The target is a type II toxin-antitoxin system death-on-curing family toxin from Bacteroidota.

Target sequence: MEYLTKKDIILINQMTIKQHGGNFVPPFNFLNESTVDYLIEAVGGELFGTPVYPKISDKAGLYMFNIISGHAFQDGNKRTGLEVVLLFLKLNDSILK

Starting minibinder: MKKIKVTEEHLEKLEKLLAKHDNPKAKKAAKEVFKEYLAAGEEVSAGEVIGDVIIALVKEKVSPDEMEKILDDAGEALGIDLDDDN

Predicted complex (target, then binder):
Amino acid sequence: MEYLTKKDIILINQMTIKQHGGNFVPPFNFLNESTVDYLIEAVGGELFGTPVYPKISDKAGLYMFNIISGHAFQDGNKRTGLEVVLLFLKLNDSILK
Amino acid sequence: MKKIKVTEEHLEKLEKLLAKHDNPKAKKAAKEVFKEYLAAGEEVSAGEVIGDVIIALVKEKVSPDEMEKILDDAGEALGIDLDDDN
Repeated sequence: MEYLTKKDIILINQMTIKQHGGNFVPPFNFLNESTVDYLIEAVGGELFGTPVYPKISDKAGLYMFNIISGHAFQDGNKRTGLEVVLLFLKLNDSILK
Repeated sequence: MKKIKVTEEHLEKLEKLLAKHDNPKAKKAAKEVFKEYLAAGEEVSAGEVIGDVIIALVKEKVSPDEMEKILDDAGEALGIDLDDDN
């Protein structure tokens, strides 16, 4: 399973704002950086040797929901969340088949 | 993440919300995901349902712009807020 980095998520938001407009507050447009830090640690996490989010669909939902509902960025959270999931699925395309 | 059980009411609401879209394959793909969870009758995370809708739309090569609109409807049908950014 290939996971996105925090840097990947930052870049996707920057590109989303550049392409679709919106507010950008330097350096990385975070409103709630801690929700992204949590997301990066949680998505591949295990509890007592059991994956917390075992399915690829669970992980995709976690990426999107934490970015949108967690208000990760000042703006562009909906499109950022979607684009993050699309990249995640592309990196793991062989698992989907 | 919030646990839900997909019901016939959720599917009916999705169908009504999707009526405005002109992509039959995308609409069918989203509806089939809800039908699968309805038939299974299991309590699942809302994120898992949305994740499977995204996967189904990717397989149908739906554009990101159209996916966003369909996912808004899927979220609304399930009672979750995917519109908060706009």

All structures and binding changes described here are computational predictions, and none has been checked by measurement.

## Round 1: His21 and Glu68

The binder's His21 goes to Glu and Glu68 to Leu. His21 has no lasting target contact, while Glu68, in the fourth helix, rests against target Lys78 and forms a salt bridge with Arg79.

Binding is expected to increase over the starting design, and this variant becomes the baseline. Leu68 lies against the target's Lys78, Arg79 and Leu82. Lysine and arginine have long hydrocarbon stems, so nonpolar packing may be worth more here than the salt bridge. Glu21 makes no contact, though its contribution isn't tested separately.

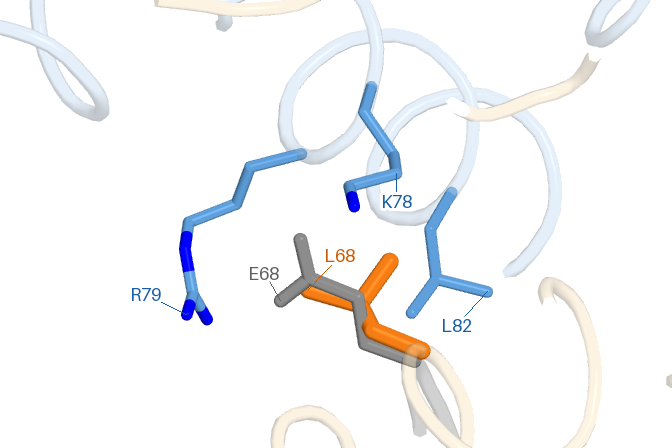
Glu68 to Leu beside target Lys78, Arg79 and Leu82, with the old side chain gray, the new one orange and target residues blue. Throughout, dashed lines are the polar contacts of just the one model drawn; the text follows the consensus of the predictions, so the two can differ.

## Round 2: Gly47, Asp65, Ile80 and Leu82

The mutations are Gly47 to Arg, Asp65 to Lys, Ile80 to Leu and Leu82 to Lys. Gly47, in the third helix, grazes target Ser57, Gly61 and Phe65. Asp65 pairs with target Arg79, and the tail residues Ile80 and Leu82 lean on target Phe65.

This variant is predicted to be a much weaker binder, so the baseline stays. Leu80 keeps its contact, but neither lysine finds a partner and Arg47 presses on target Gly61. Crowding there and the lost salt bridge to Arg79 are both plausible causes.

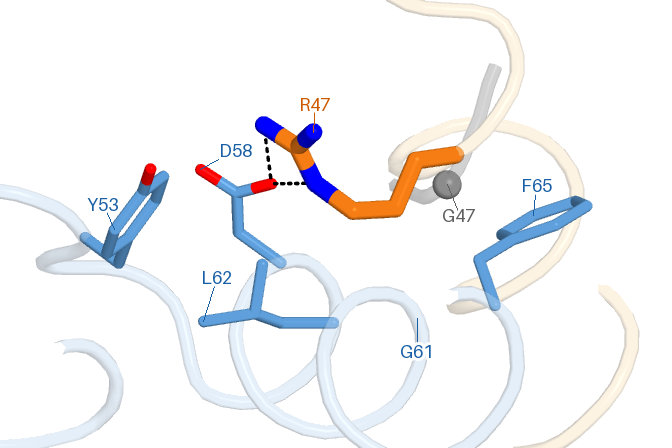
Gly47 to Arg near target Asp58, Gly61, Leu62 and Phe65.

## Round 3: Leu82

Binder Leu82 to Gln changes one of the tail residues resting on target Phe65.

The mutation produces roughly equivalent predicted binding and isn't kept. Gln82 loses the contact, and binder Asp83 loses its salt bridge with target Lys78, which suggests that neither is essential.

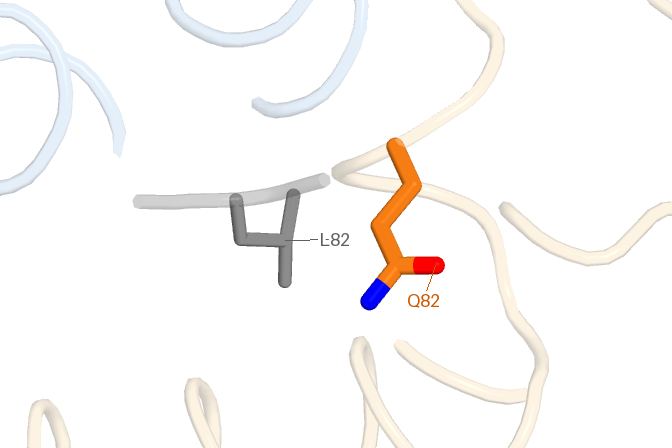
Leu82 to Gln, with the old binder overlaid on the new pose and no target residue near enough to draw.

## Round 4: Asp52, Val58, Pro64 and Leu82

Here Asp52 goes to Glu, Val58 to Ala, Pro64 to Trp and Leu82 to Val. On the target, Asp52 touches Ser57, Val58 brushes Leu86 and Leu89, Pro64 sits against Leu86, and the binder's Leu82 meets Phe65.

With these in place, the binder is predicted to fall far short of the baseline, which stands. Glu52 hydrogen-bonds to target Ser57, Ala58 meets Ile95, and Val82 stays on Phe65. Trp64 spreads across target Arg79, Leu82 and Glu83, while binder Asp65 loses its salt bridge. The large ring may disturb the fourth helix's fit, but the new contacts alone don't explain the drop.

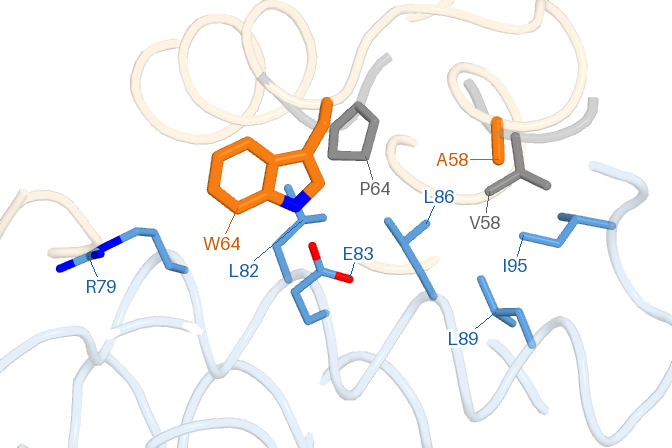
Pro64 to Trp and Val58 to Ala among target Arg79, Leu82, Glu83, Leu86, Leu89 and Ile95.

## Round 5: Leu71 and Leu82

Leu71 to Glu and Leu82 to Glu put charges on the binder where it meets target Met64 and Phe65, respectively.

The pair is predicted to hinder binding and is set aside. Glu71 still lies against Met64, while Glu82 has no steady contact. Since Gln82 gave up the same contact harmlessly, the likelier problem is a charge against nonpolar Met64.

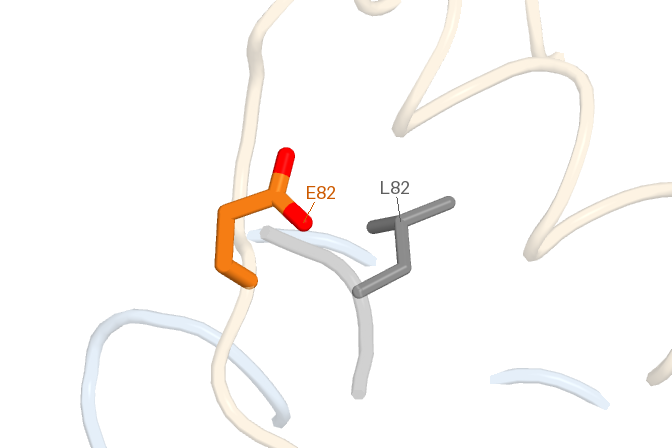
Leu82 to Glu, with the old binder overlaid on the new pose and no target residue within drawing range.

## Round 6: Met1 and Ile80

Consider Met1 to Ile with Ile80 to Phe. Both original loop residues touch target Phe65, and Met1 also reaches target Leu62.

Predicted affinity is neither clearly raised nor lowered, and the baseline is unchanged. Ile1 moves over to target Tyr53, and Phe80 only skims Phe65. These loops seem to tolerate different hydrophobic shapes.

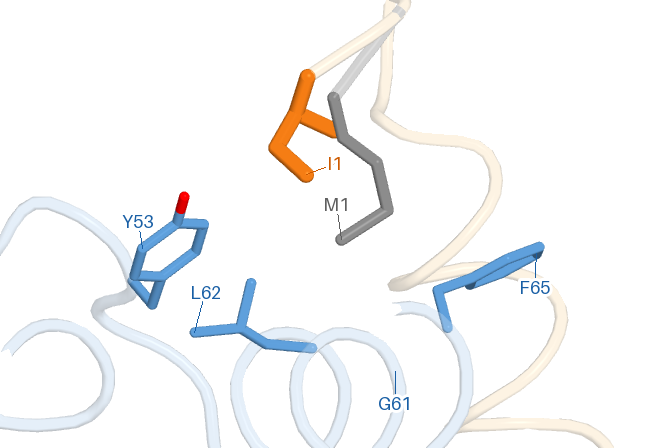
Met1 to Ile near target Tyr53, Gly61, Leu62 and Phe65.

## Round 7: Glu48, Ile54, Met67 and Asp83

This round changes Glu48 to Arg, Ile54 to Leu, Met67 to Tyr and Asp83 to Tyr. Glu48 pairs with target Lys55 but sits near the like-charged Asp58. Ile54 touches target Leu82 and Val85, Met67 touches target Leu82 and Leu86, and Asp83 pairs with target Lys78.

Binding is expected to decrease, so none is kept. Arg48 swaps one compromise for another, attracting Asp58 and repelling Lys55. Leu54 meets target Val85 and Leu89, Tyr67 keeps the old partners, and Tyr83 rests on target Ile68 and Lys78. The binder's Ser45–Asp58 hydrogen bond and Asp65–Arg79 salt bridge to the target both disappear, which may account for the decline.

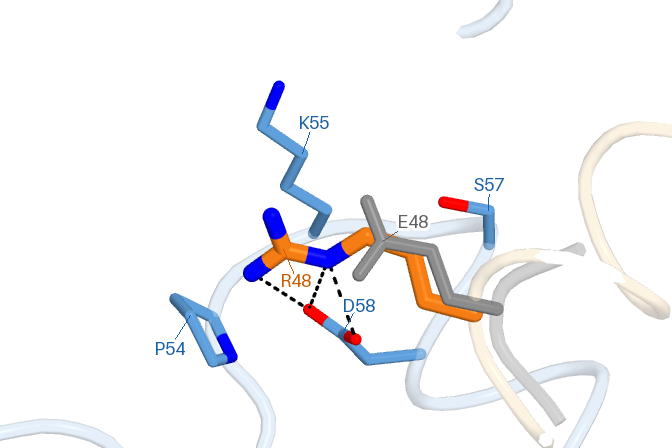
Glu48 to Arg beside target Pro54, Lys55, Ser57 and Asp58.

## Round 8: Ile55

Ile55 to Met alters a third-helix residue nestled against target Ser57, Leu89 and Leu96.

The variant is a weaker binder in the prediction and is dropped. Met55 keeps Ser57 and Leu89 but trades Leu96 for target Ile56, and binder Asp52 comes away from Ser57. Both side chains are hydrophobic, so shape probably matters: branched isoleucine seems to fill this spot better than flexible methionine.

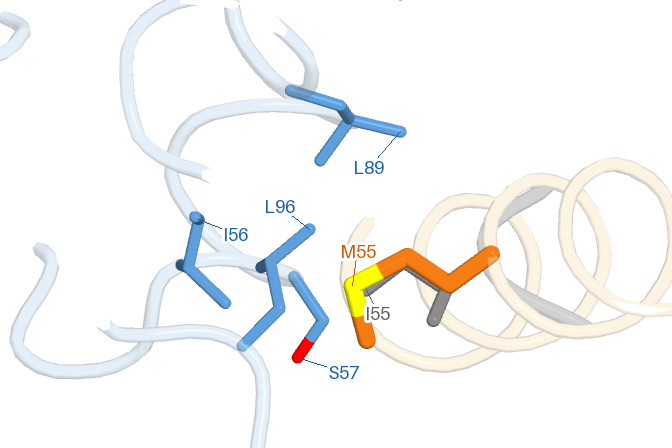
Ile55 to Met among target Ile56, Ser57, Leu89 and Leu96.

## Round 9: Tyr37, Ile50, Leu68 and Asp72

Tyr37 goes to Leu, Ile50 to Thr, Leu68 to Met and Asp72 to Leu. On the target, Tyr37 grazes Ser57, Ile50 touches Phe65, Leu68 covers Lys78, Arg79 and Leu82, and Asp72 forms a salt bridge with Lys78.

Together they produce far looser predicted binding, and the baseline holds. Leu37 makes no contact, Thr50 puts a polar group by Phe65, Met68 lets go of Arg79, and Leu72 touches Lys78 without balancing its charge. Several modest losses may be adding up.

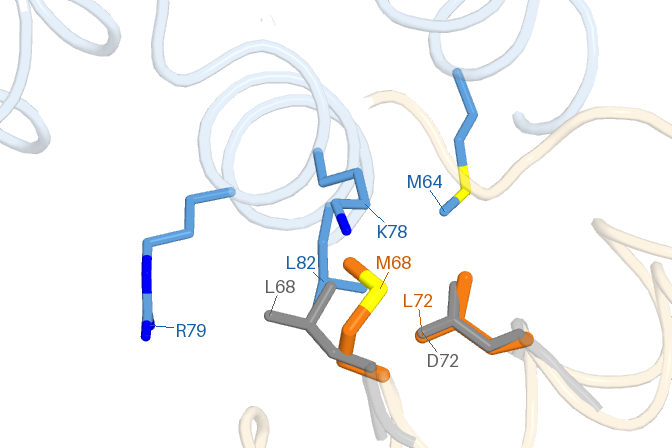
Leu68 to Met and Asp72 to Leu near target Met64, Lys78, Arg79 and Leu82.

## Round 10: Ala46

Ala46 to Asp sits at the start of the binder's third helix, where the alanine only brushes target Phe65.

With Asp46, the binder is predicted to outperform the baseline and replaces it. The aspartate now rests on Phe65, binder Met1 gains target Tyr53 and Gly61, and binder Leu82 reaches target Ile68. Aspartate is an unusual partner for an aromatic ring, but it often stabilizes the start of a helix, so the benefit may be partly indirect.

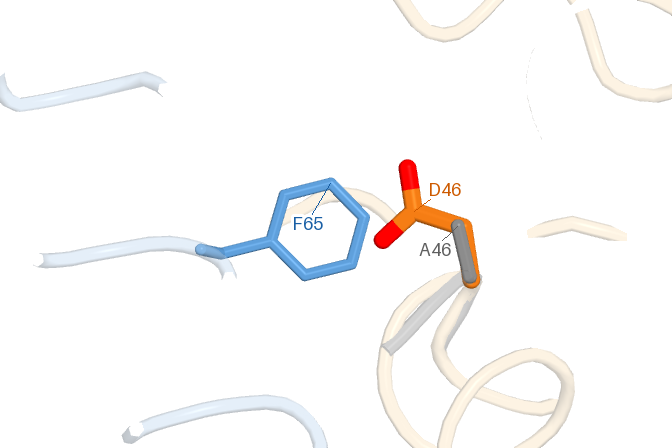
Ala46 to Asp next to target Phe65.

## Round 11: Ala40 and Lys61

Ala40 to Glu and Lys61 to Gly affect the binder's second helix and a loop. Neither residue has a steady target contact.

The pair is predicted to be binding-neutral and isn't carried forward. The replacements make no contact either, as fits positions outside the interface.

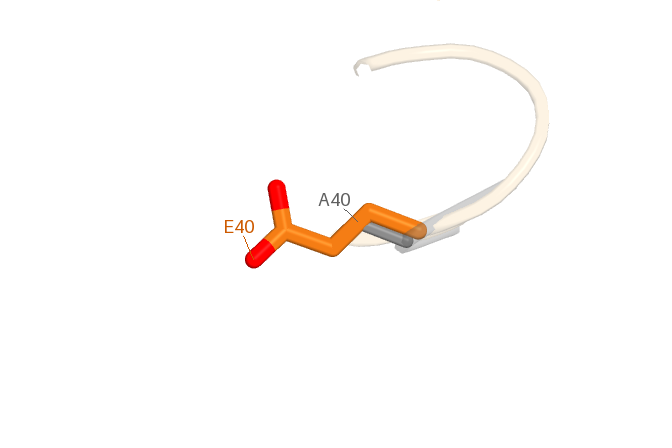
Ala40 to Glu, with no target residue close enough to show.

## Round 12: Gly51

Consider Gly51 to His. This third-helix glycine lightly touches target Ser57, Ala60 and Gly61.

Predicted affinity is sharply lowered, and the glycine stays. His51 reaches target Ser57 and Leu89, but binder Glu48, Asp52 and Ile54 lose their packing on target Asp58, Ser57 and Val85, respectively. Glycine probably lets the helices lie close together, and a ring wedges them apart.

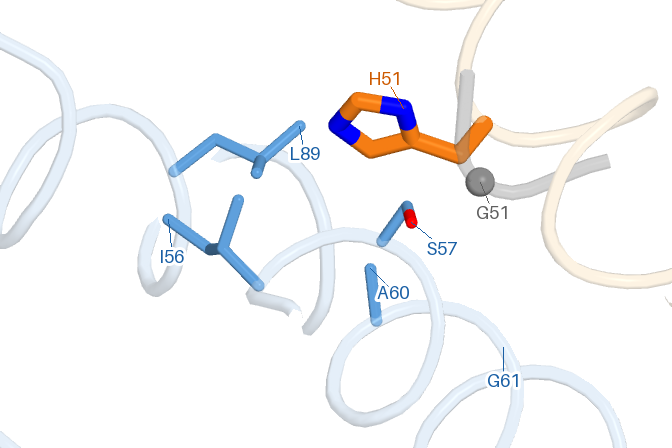
Gly51 to His among target Ile56, Ser57, Ala60, Gly61 and Leu89.

## Round 13: Gly47, Glu48, Ile55 and Leu71

The mutations are Gly47 to Asn, Glu48 to Asp, Ile55 to Val and Leu71 to Phe. On the target, Gly47 skims Ser57, Gly61 and Phe65, and Glu48 pairs with Lys55. Ile55 meets Ser57, Leu89 and Leu96, and Leu71 meets Met64.

Binding is expected to fall steeply, leaving the baseline in place. Asn47 hydrogen-bonds to the target backbone and Phe71 adds target Ile68, but binder Met1 loses target Gly61, Leu62 and Phe65. The shorter Asp48 misses Lys55 while staying near the repelling Asp58, and Val55 misses Leu96, as Met55 did. Any of these losses could contribute.

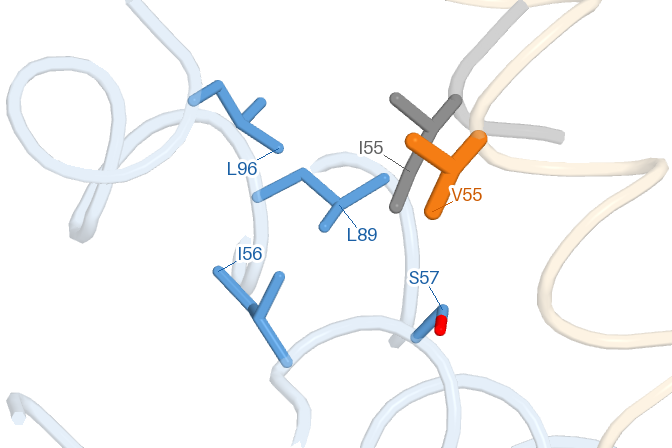
Ile55 to Val near target Ile56, Ser57, Leu89 and Leu96.

## Round 14: Asp83

Asp83 to Ser changes a tail residue that now only grazes target Lys78.

The variant is predicted to be about as effective as the baseline and isn't adopted. Ser83 grazes Lys78 too, so the charge here seems to add little.

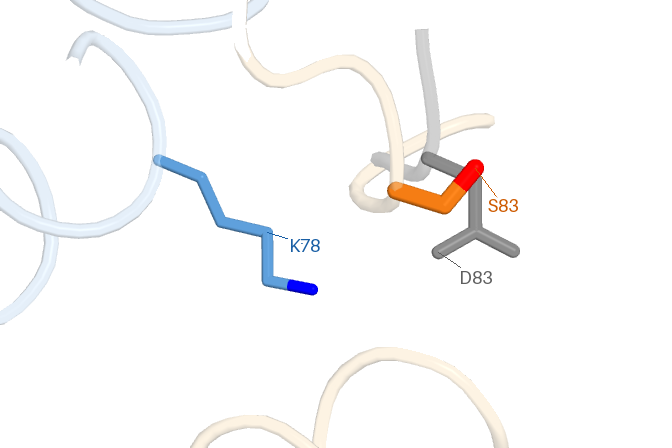
Asp83 to Ser beside target Lys78.

## Round 15: Lys59, Leu68, Leu71 and Asn86

Lys59 goes to Thr, Leu68 to Arg, Leu71 to Gly and Asn86 to Gly. On the target, Lys59 brushes Leu96, Leu68 covers Lys78, Arg79 and Leu82, Leu71 touches Met64, and Asn86 hydrogen-bonds to Asn77 and the Phe73 backbone.

The set produces much looser predicted binding and is discarded. The binder shifts to a different pose, with Arg68 at target Glu83 and Leu86, Thr59 skimming Ser57, and neither glycine in contact. Losing both leucines, and putting a positive charge by Lys78 and Arg79, probably unseats the fourth helix.

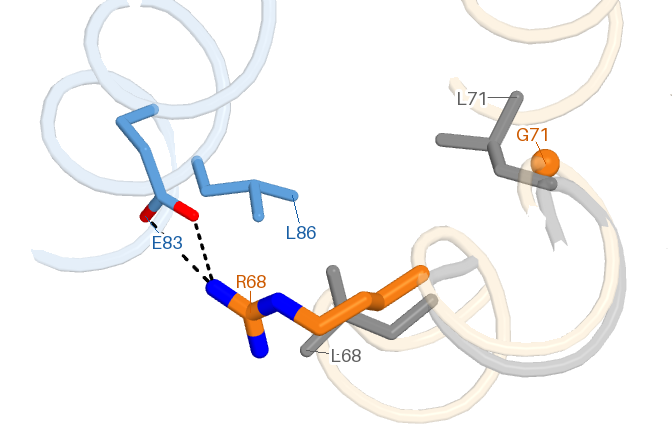
Leu68 to Arg and Leu71 to Gly with target Glu83 and Leu86, the old binder overlaid on the new pose.

## Round 16: Thr7, Asp72, Ile80 and Asp83

This round changes Thr7 to Ser, Asp72 to Glu, Ile80 to Val and Asp83 to Ser. Thr7 has no steady contact, Asp72 pairs with target Lys78, Ile80 touches target Phe65, and Asp83 grazes Lys78.

The binder is predicted to outperform the baseline, and all these mutations are kept. Glu72 retains the salt bridge and also packs along Lys78. Val80 stays on Phe65, Ser83 brushes target Ile68 and Lys78, and Ser7 makes no contact. Binder Asp84 gains a hydrogen bond to target His71, and binder Ile54 reaches target Met64. Ser83 alone was neutral, and the longer Glu72 is a plausible contributor, but its effect isn't isolated.

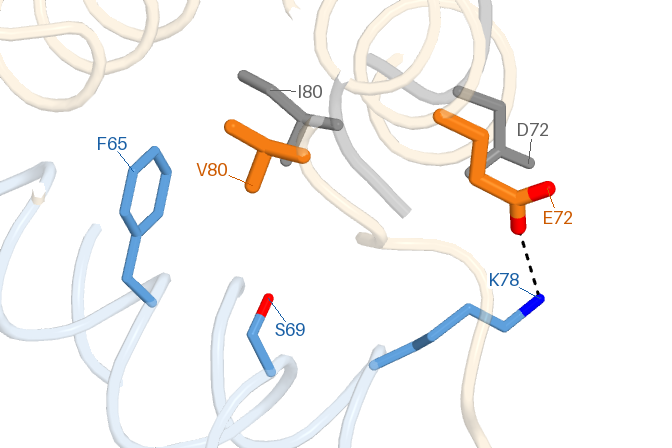
Asp72 to Glu and Ile80 to Val near target Phe65, Ser69 and Lys78.

## What this target wants

The best design combines rounds 1, 10 and 16. It has a confidently modelled interface and is predicted to bind far better than the start.

Final sequence: MKKIKVSEEHLEKLEKLLAKEDNPKAKKAAKEVFKEYLAAGEEVSDGEVIGDVIIALVKEKVSPDEMLKILEDAGEALGVDLSDDN

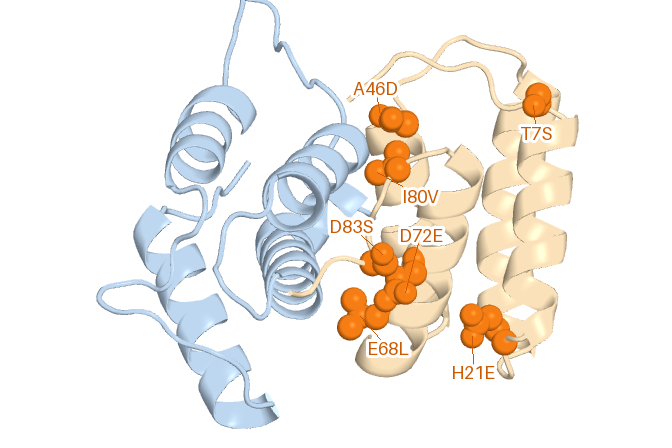
The final complex, with the target pale blue, the binder pale orange and side chains that differ from the start as orange spheres.

The predictions favor a close-fitting hydrophobic center. The binder's Ile54, Ile55, Met67, Leu68 and Leu71 cover the target's Met64, Leu82, Val85, Leu86, Leu89 and Leu96, with isoleucine preferred over methionine at 55. Target Phe65 is surrounded by binder Met1, Asp46, Ile50, Val80 and Leu82. Aspartate is favored over alanine at 46, while the loop positions there are more forgiving.

Around that center, they favor acidic side chains that reach the target's positive charges: Glu48 for Lys55, Asp65 for Arg79 and Glu72 for Lys78.

Above all, they argue against bulk at binder Gly51. On less direct evidence from combined mutations, they also discourage enlarging Gly47 or Pro64, placing positive charge at 65 or 68, and replacing Leu71 with a charged residue or glycine.